Side-chain changes in a minibinder against an HTH hxlR-type domain-containing protein

Target sequence: MATPKPGKPVRGSKTGQPIMALFDLLGRSWAMGIIWHLYRGPSTFRKLQEYCESISPTTLNKRLKELTESHLIERSIDGYVLTEQGKELFELLSPLGKWAKTWANNYTSK

Starting binder sequence: SAKEERERLEREFGSPQAAEAYLIARAVVEAGGPELIEDAREFLETELKFYGISKKKRKEILKEFDKWAKKFEKKYAKKKAAAQ

In silico complex, binder last:
């Protein structure tokens, strides 16, 4: 599956609405997890593979390529890092972490 | 053994990081099939550049990967034919 591009068909939008292209990308296996991990600092392929338990090398390579082509991560001398856009996206998404903890407590509490 | 092969590649390539990147590129192809060869090659070239491997040595390592990839394609085609 190709990297989603705004203005081209993606899951949830035949016309490629930007938010739906973003959702298509972020909904792929480990895509958001990679962004979350890289916010803490640079990481190599092998360290990301360890973090993303059971991910195949093919899937990880594909995710890294997709996130790079979307300008959210890049290769640095110390490994993969978030770009400035990737950091900005993480900061927009990170409040969902607190919300999700509350949601999980309500969902699993009875 | 996989440990012996890694140690041999480290000696041959002169860099543990180059050997690691090479083995990852092979693993990408082994898991995803021959259509992933170009993507794996691009990954390998990028890693070698960032680890500071000389242009001459990068060409040698990429040639070694291309040689392996051709053998993999033949082996894969035989497996696919036998399974049908």
């Amino acid at each position: 599956m190709a990297t989603p591009k705004p203005g081209k068909p993606v899951r949830g939008s035949k016309t490629g609405q930007p938010i739906m292209a973003l959702f298509d990308l972020l909904g792929r296996s480990w895509a958001m997890g990679i962004i979350w991990h890289l916010y803490r600092g640079p990481s190599t392929f092998r360290k990301l593979q360890e973090y993303c338990e059971s991910i195949s090398p093919t899937t990880l390579n594909k995710r890294l390529k997709e996130l790079t082509e979307s300008h959210l991560i890049e290769r640095s001398i110390d490994g993969y890092v978030l770009t400035e856009q990737g950091k900005e996206l993480f900061e927009l998404l990170s409040p969902l972490g607190k919300w999700a903890k509350t949601w999980a407590n309500n969902y699993t509490s009875k | 053994s996989a440990k012996e092969e890694r140690e041999r590649l480290e000696r041959e390539f002169g860099s543990p990081q180059a050997a690691e990147a090479y083995l990852i590129a092979r693993a990408v192809v082994e898991a995803g099939g021959p259509e992933l060869i170009e993507d794996a090659r691009e990954f390998l070239e990028t890693e070698l550049k960032f680890y500071g491997i000389s242009k001459k040595k990068r060409k040698e390592i990429l040639k070694e990967f291309d040689k392996w990839a051709k053998k993999f394609e033949k082996k894969y085609a035989k497996k696919k034919a036998a399974a049908q």

The target is an HTH hxlR-type domain-containing protein, and the 84-residue minibinder meets it with helices 2 and 3. Helix 2 lies against the target's F45, R46, P57, T58 and N61. Helix 3 also covers target F45 and T58, and reaches the target's helical K65, strand residue R75 and loop residues S76 and I77. The site thus combines nonpolar surface with positively charged side chains.

All effects on binding are estimated from computed structures, and none has been tested by experiment. Each mutant is compared with the parent sequence, meaning the best design up to that point.

1. Problem: Binder F50, in helix 3, rests against the target's R75, S76 and I77. What follows from changing F to E at position 50? Solution: The change is predicted to diminish binding sharply, and F50 stays. The mutant has no reliable modeled placement, so its contacts are unknown. Glutamate might seem a natural partner for arginine, but it probably cannot replace the broad nonpolar surface of the ring.

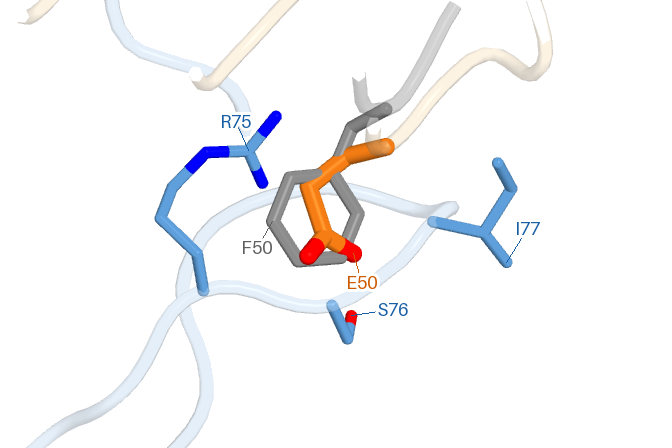
F to E at position 50 is shown with target R75, S76 and I77, with the old side chain gray, the new one orange and target residues blue. Here and below, any dashes link polar atoms that lie close in one sampled model; some don't hold up in repeat predictions, and the text doesn't count them.

2. Problem: The small binder residue A27, in helix 2, touches target P57. How does a mutant with A to E at position 27 fare? Solution: It is predicted to boost binding greatly and becomes the parent sequence. E27 keeps the contact with target P57 and adds a salt bridge to target R46. The likely benefit is that the longer side chain reaches a positive charge while its methylene groups still lie against the proline.

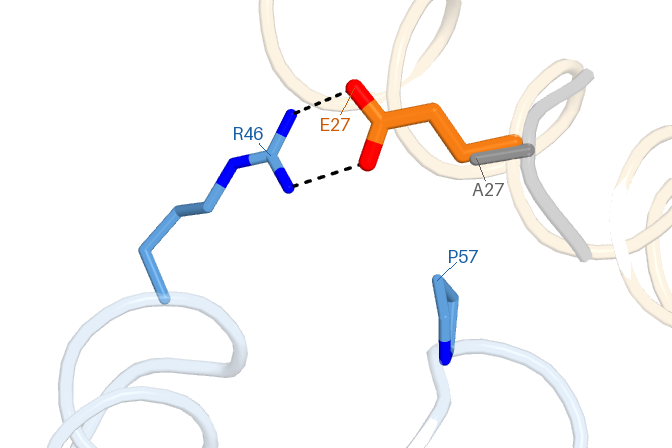
A to E at position 27 is shown with target R46 and P57.

3. Problem: With E27 in place, binder F50 lies against target R75 and S76. What does F to E at position 50 do in this background? Solution: Again it is predicted to diminish binding severely, and it is dropped. E50 touches the same residues and hydrogen bonds to the backbone of target I77, while binder Y51 gains a hydrogen bond to target R75. These polar contacts apparently do not repay the cost of losing the ring and drawing a carboxylate partly out of water.

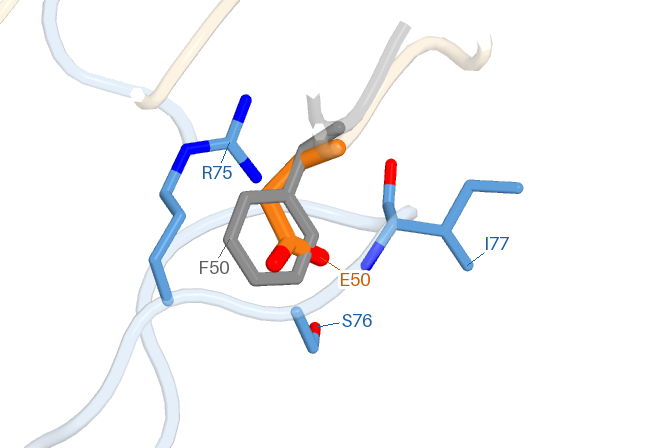
F to E at position 50 appears beside target R75, S76 and I77.

4. Problem: Binder V28 sits against target P57 and N61 and makes a backbone hydrogen bond to target T58. What is the effect of V to L at position 28? Solution: Leucine is predicted to diminish binding greatly, so the parent sequence stands. L28 touches target P57, T58 and N61, and binder A31 now meets P57. However, the backbone hydrogen bonds from binder positions 28 and 32 to T58 disappear, as does the contact of binder E27 with P57. The longer side chain may push helix 2 out of its close fit.

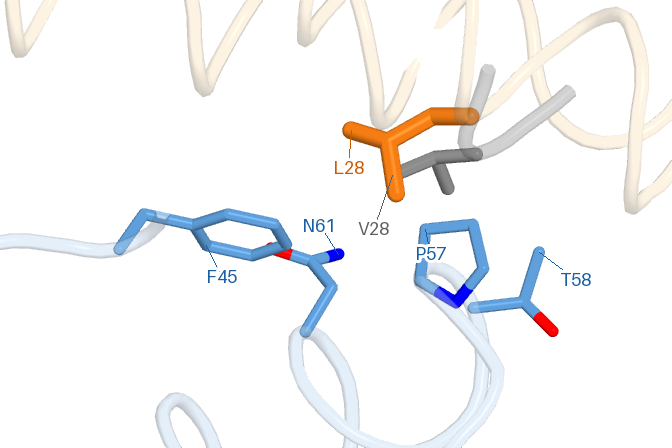
V to L at position 28 is drawn among target F45, P57, T58 and N61.

5. Problem: Binder E20 leans on target R46 and forms a salt bridge with it, while binder V28 meets target P57, T58 and N61. What happens with E to D at position 20 together with V to I at position 28? Solution: The pair is predicted to boost binding, and both changes are carried forward. D20 and I28 preserve the earlier contacts, including the backbone hydrogen bond to target T58, and binder A31 comes to rest on target P57. Isoleucine branches at the beta carbon as valine does, so it may add bulk without disturbing the helix, but neither change can be credited alone.

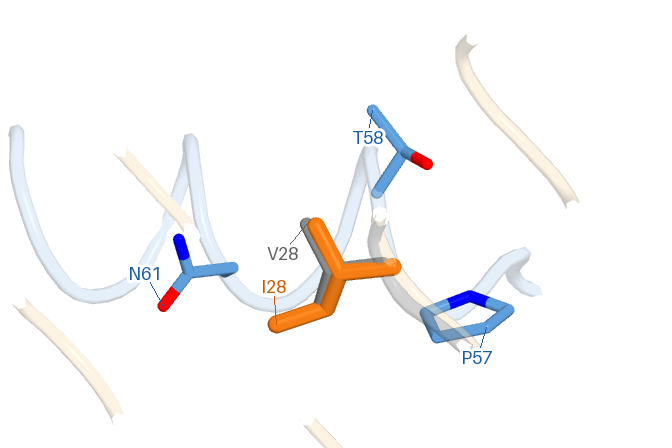
V to I at position 28 is shown with target P57, T58 and N61.

6. Problem: In helix 2 of the new parent sequence, I24 nestles against target F45 and R46. What comes of I to T at position 24? Solution: This change is predicted to diminish binding markedly and is set aside. Modeling yields no dependable arrangement of the complex. Threonine keeps the beta branch but is shorter and more polar, so it probably covers the target's aromatic ring poorly.

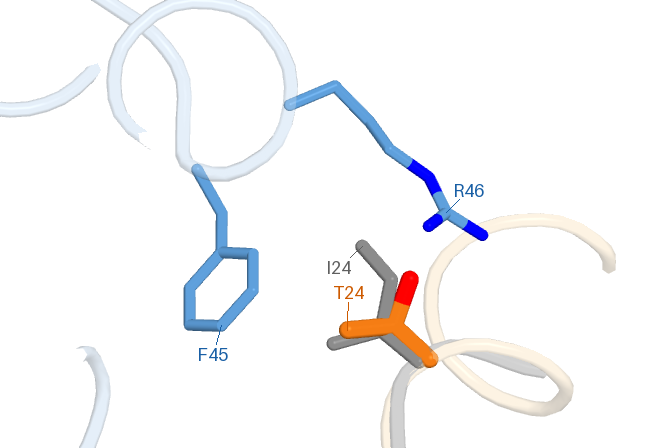
I to T at position 24, laid onto the parent's pose, is shown with target F45 and R46.

7. Problem: Binder F43 reaches from helix 3 to target F45. How does F to L at position 43 affect the design? Solution: The mutant is predicted to diminish binding by a wide margin, and F43 is retained. L43 still touches target F45, so the contacts alone do not explain the loss. A flat aromatic ring may fill this space better than a smaller, branched side chain.

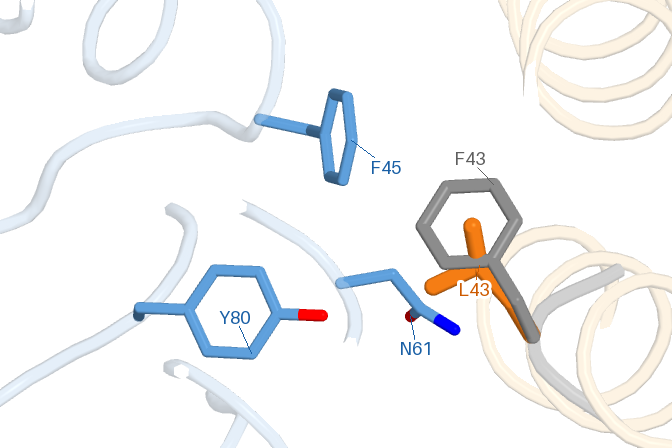
F to L at position 43 appears with target F45, N61 and Y80.

8. Problem: Binder F50 contacts target R75 and S76. What is expected from F to M at position 50? Solution: Predicted binding is essentially unchanged, and the parent sequence keeps F50. M50 lies along target R75, S76 and I77. This suggests that a sizable nonpolar side chain can serve here without being aromatic.

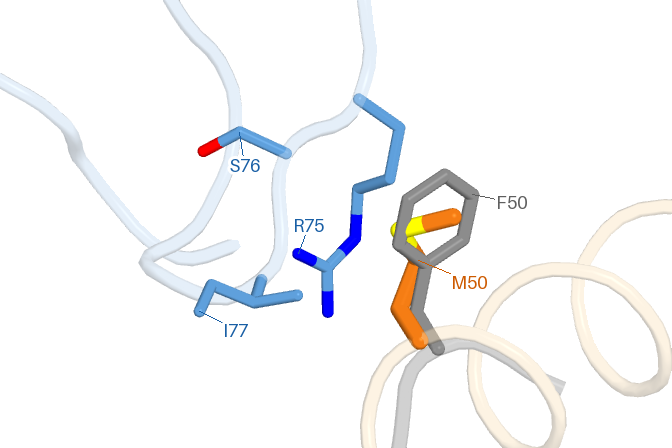
F to M at position 50 is drawn beside target R75, S76 and I77.

9. Problem: Binder I24 touches both the aromatic F45 and the positive R46 of the target. What does I to D at position 24 do? Solution: Aspartate is predicted to diminish binding steeply and is not adopted. No trustworthy pose emerges from which to read new contacts. Any attraction to the arginine is probably outweighed by losing nonpolar bulk and placing a charge beside the ring.

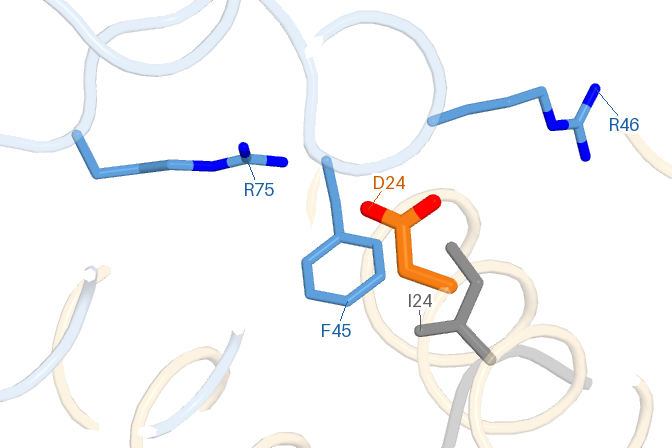
I to D at position 24 is shown with target F45, R46 and R75.

10. Problem: The ring of binder F50 covers target R75 and S76. How does the design respond to F to Q at position 50? Solution: The change is predicted to diminish binding heavily, leaving the parent sequence as it is. The mutant cannot be placed on the target with confidence. Glutamine is uncharged and close to methionine in size, so polarity is the likely difficulty.

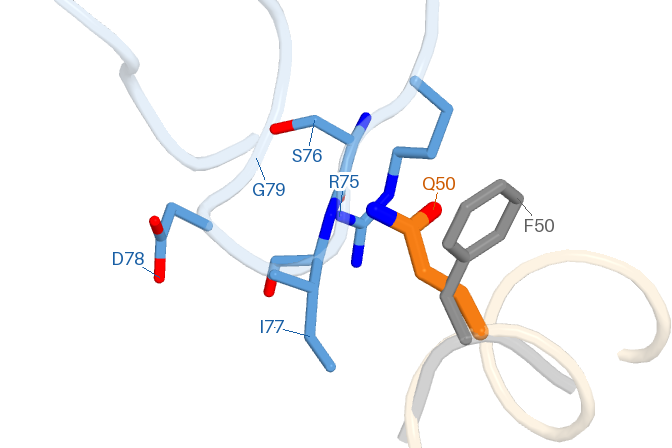
F to Q at position 50, laid onto the parent's pose, appears with target R75, S76, I77, D78 and G79.

11. Problem: Binder I24 meets target F45 and R46, and binder F43 also meets F45. What results from combining I to V at position 24 with F to L at position 43? Solution: Together they are predicted to diminish binding greatly, and neither is kept. The bound arrangement is too uncertain to assign contacts. Both changes remove nonpolar bulk around target F45, which may loosen the fit. Since leucine at position 43 is already unfavorable alone, the effect of valine remains unknown.

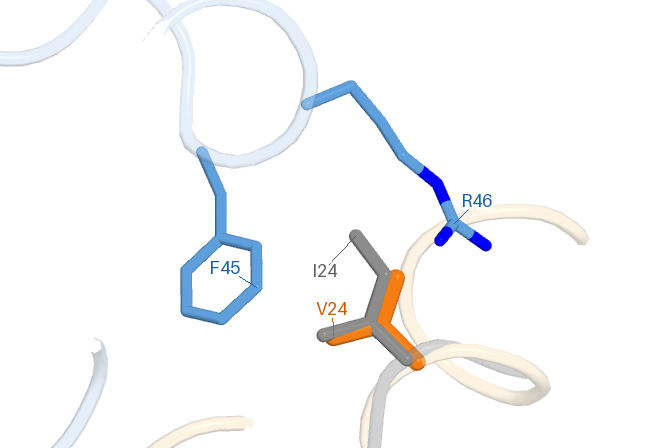
I to V at position 24, laid onto the parent's pose, is drawn with target F45 and R46.

12. Problem: Binder D39, in helix 3, forms a salt bridge with target K65. What is the outcome of D to M at position 39? Solution: Methionine is predicted to diminish binding sharply, so D39 remains. M39 gives up the salt bridge and presses against target N61 and K62. The longer nonpolar side chain may crowd these polar residues, although this mutant alone cannot separate that effect from the lost charge pair.

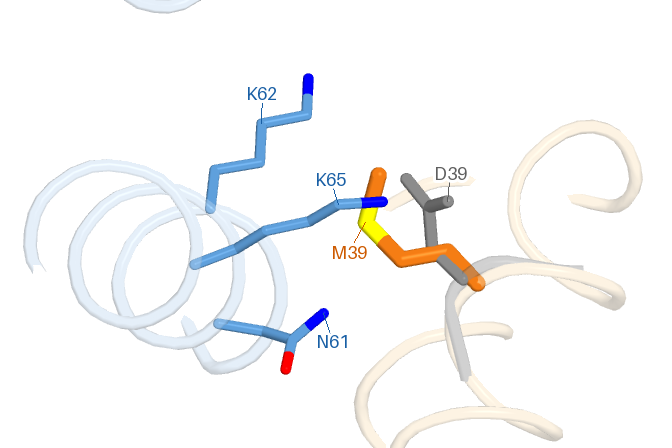
D to M at position 39 is shown with target N61, K62 and K65.

13. Problem: Binder L36, in helix 3, rests on target T58. What follows from L to E at position 36? Solution: This change is predicted to boost binding and joins the parent sequence. E36 still touches target T58 and adds a salt bridge to target K62, while binder I28 gains contact with target F45. As at position 27, glutamate seems to preserve the existing packing while reaching a nearby positive charge.

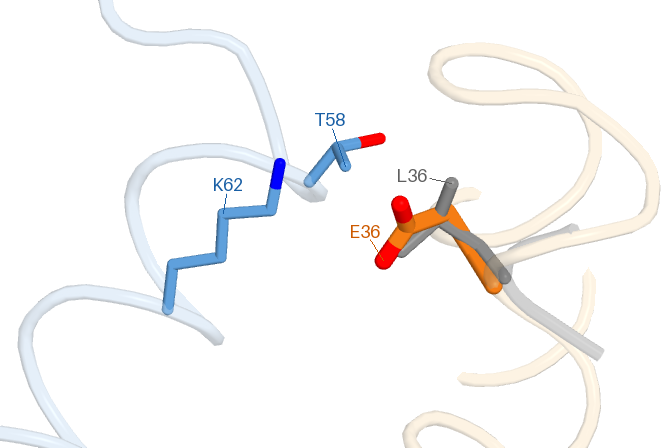
L to E at position 36 appears with target T58 and K62.

14. Problem: Binder T46, in helix 3, lies against target R75. How does T to W at position 46 turn out? Solution: Tryptophan is predicted to diminish binding substantially and is discarded. W46 also touches target R75 and gains no other partner, so the contacts offer no clear explanation. The indole ring may simply be too large for the space.

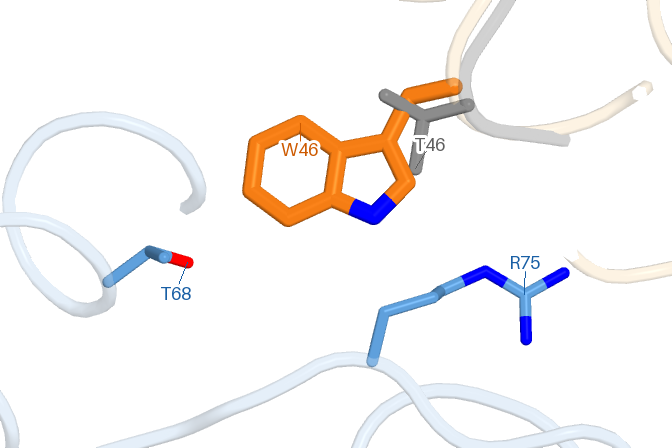
T to W at position 46 is drawn with target T68 and R75.

15. Problem: Binder I28 now touches target F45, P57 and N61 and has a backbone hydrogen bond to target T58, while binder F43 also lies on F45. What happens with I to K at position 28 plus F to W at position 43? Solution: The combination is predicted to diminish binding severely, and the parent sequence holds. No convincing complex is obtained. A charge on the nonpolar patch, an oversized ring or both could be responsible.

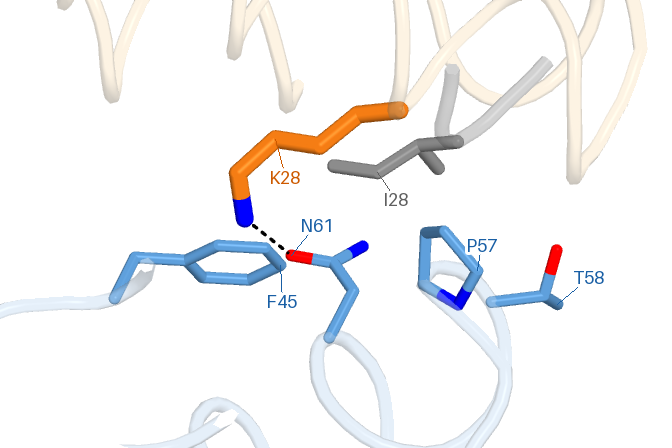
I to K at position 28 is shown among target F45, P57, T58 and N61.

16. Problem: Binder D39 pairs its charge with target K65. What is the effect of D to A at position 39? Solution: Binding is predicted to stay about level, and D39 is kept. A39 has no salt bridge and only grazes target N61. The charge pair therefore looks dispensable, which suggests that methionine's predicted penalty at this position comes from its bulk.

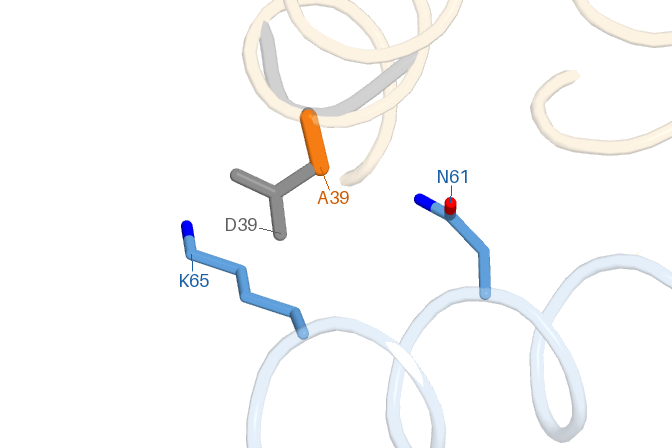
D to A at position 39 appears beside target N61 and K65.

17. Problem: Binder F50 still sits against target R75 and S76. What does F to D at position 50 bring? Solution: It is predicted to diminish binding greatly and is not carried forward. D50 touches target R75 and forms a salt bridge with it, but loses target S76. Elsewhere, binder I28 parts from target F45, and binder E36 loses its bridge to target K62. The new charge pair seems a poor trade for the ring and may shift the binder on the site.

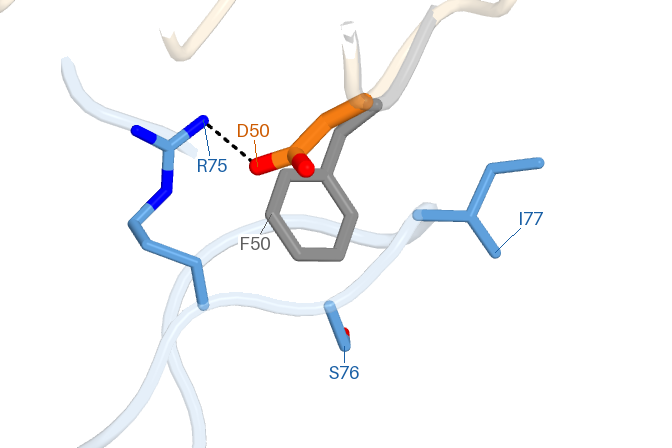
F to D at position 50 is drawn with target R75, S76 and I77.

The best design overall is mutant 13, which carries E to D at position 20, A to E at position 27, V to I at position 28 and L to E at position 36. Together these changes are predicted to boost binding greatly over the start, and the interface is modeled with confidence.

Final binder sequence: SAKEERERLEREFGSPQAADAYLIAREIVEAGGPEEIEDAREFLETELKFYGISKKKRKEILKEFDKWAKKFEKKYAKKKAAAQ

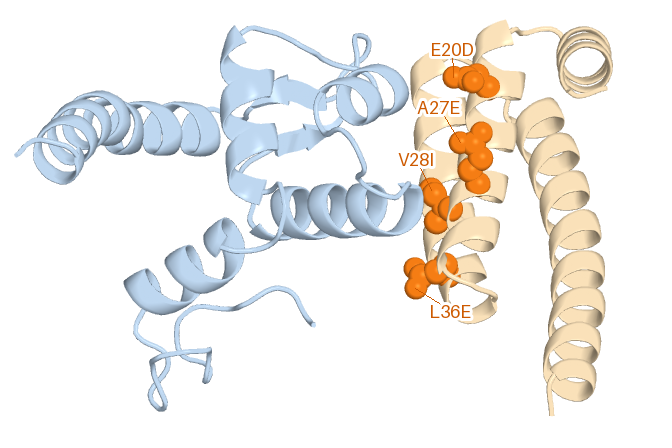
The whole final complex is shown with the target pale blue, the binder pale orange and the side chains that differ from the start as orange spheres.

For this target, the predictions favor a closely fitted nonpolar center, with binder I24, I28 and F43 gathered around target F45 and I28 also covering target P57. Position 28 suits a beta-branched side chain, isoleucine or valine, that preserves the backbone hydrogen bonds to target T58. Binder position 50 calls for a large nonpolar residue, phenylalanine or methionine, against target R75 and S76.

Around that center, the predictions favor acidic side chains that reach a positive charge without giving up packing, most clearly binder E27 with target R46 and binder E36 with target K62. Binder D20, E42 and E47 pair with target R46, K65 and R75, respectively, though their separate contributions are untested. Small residues suit binder position 39, where aspartate and alanine fare alike, and threonine is preferred to tryptophan at binder position 46.

The changes to avoid in the binder, according to the predictions, are polar or charged residues at positions 24 and 50, even with a target arginine close by, leucine at positions 28 and 43, and bulky replacements at positions 39 and 46.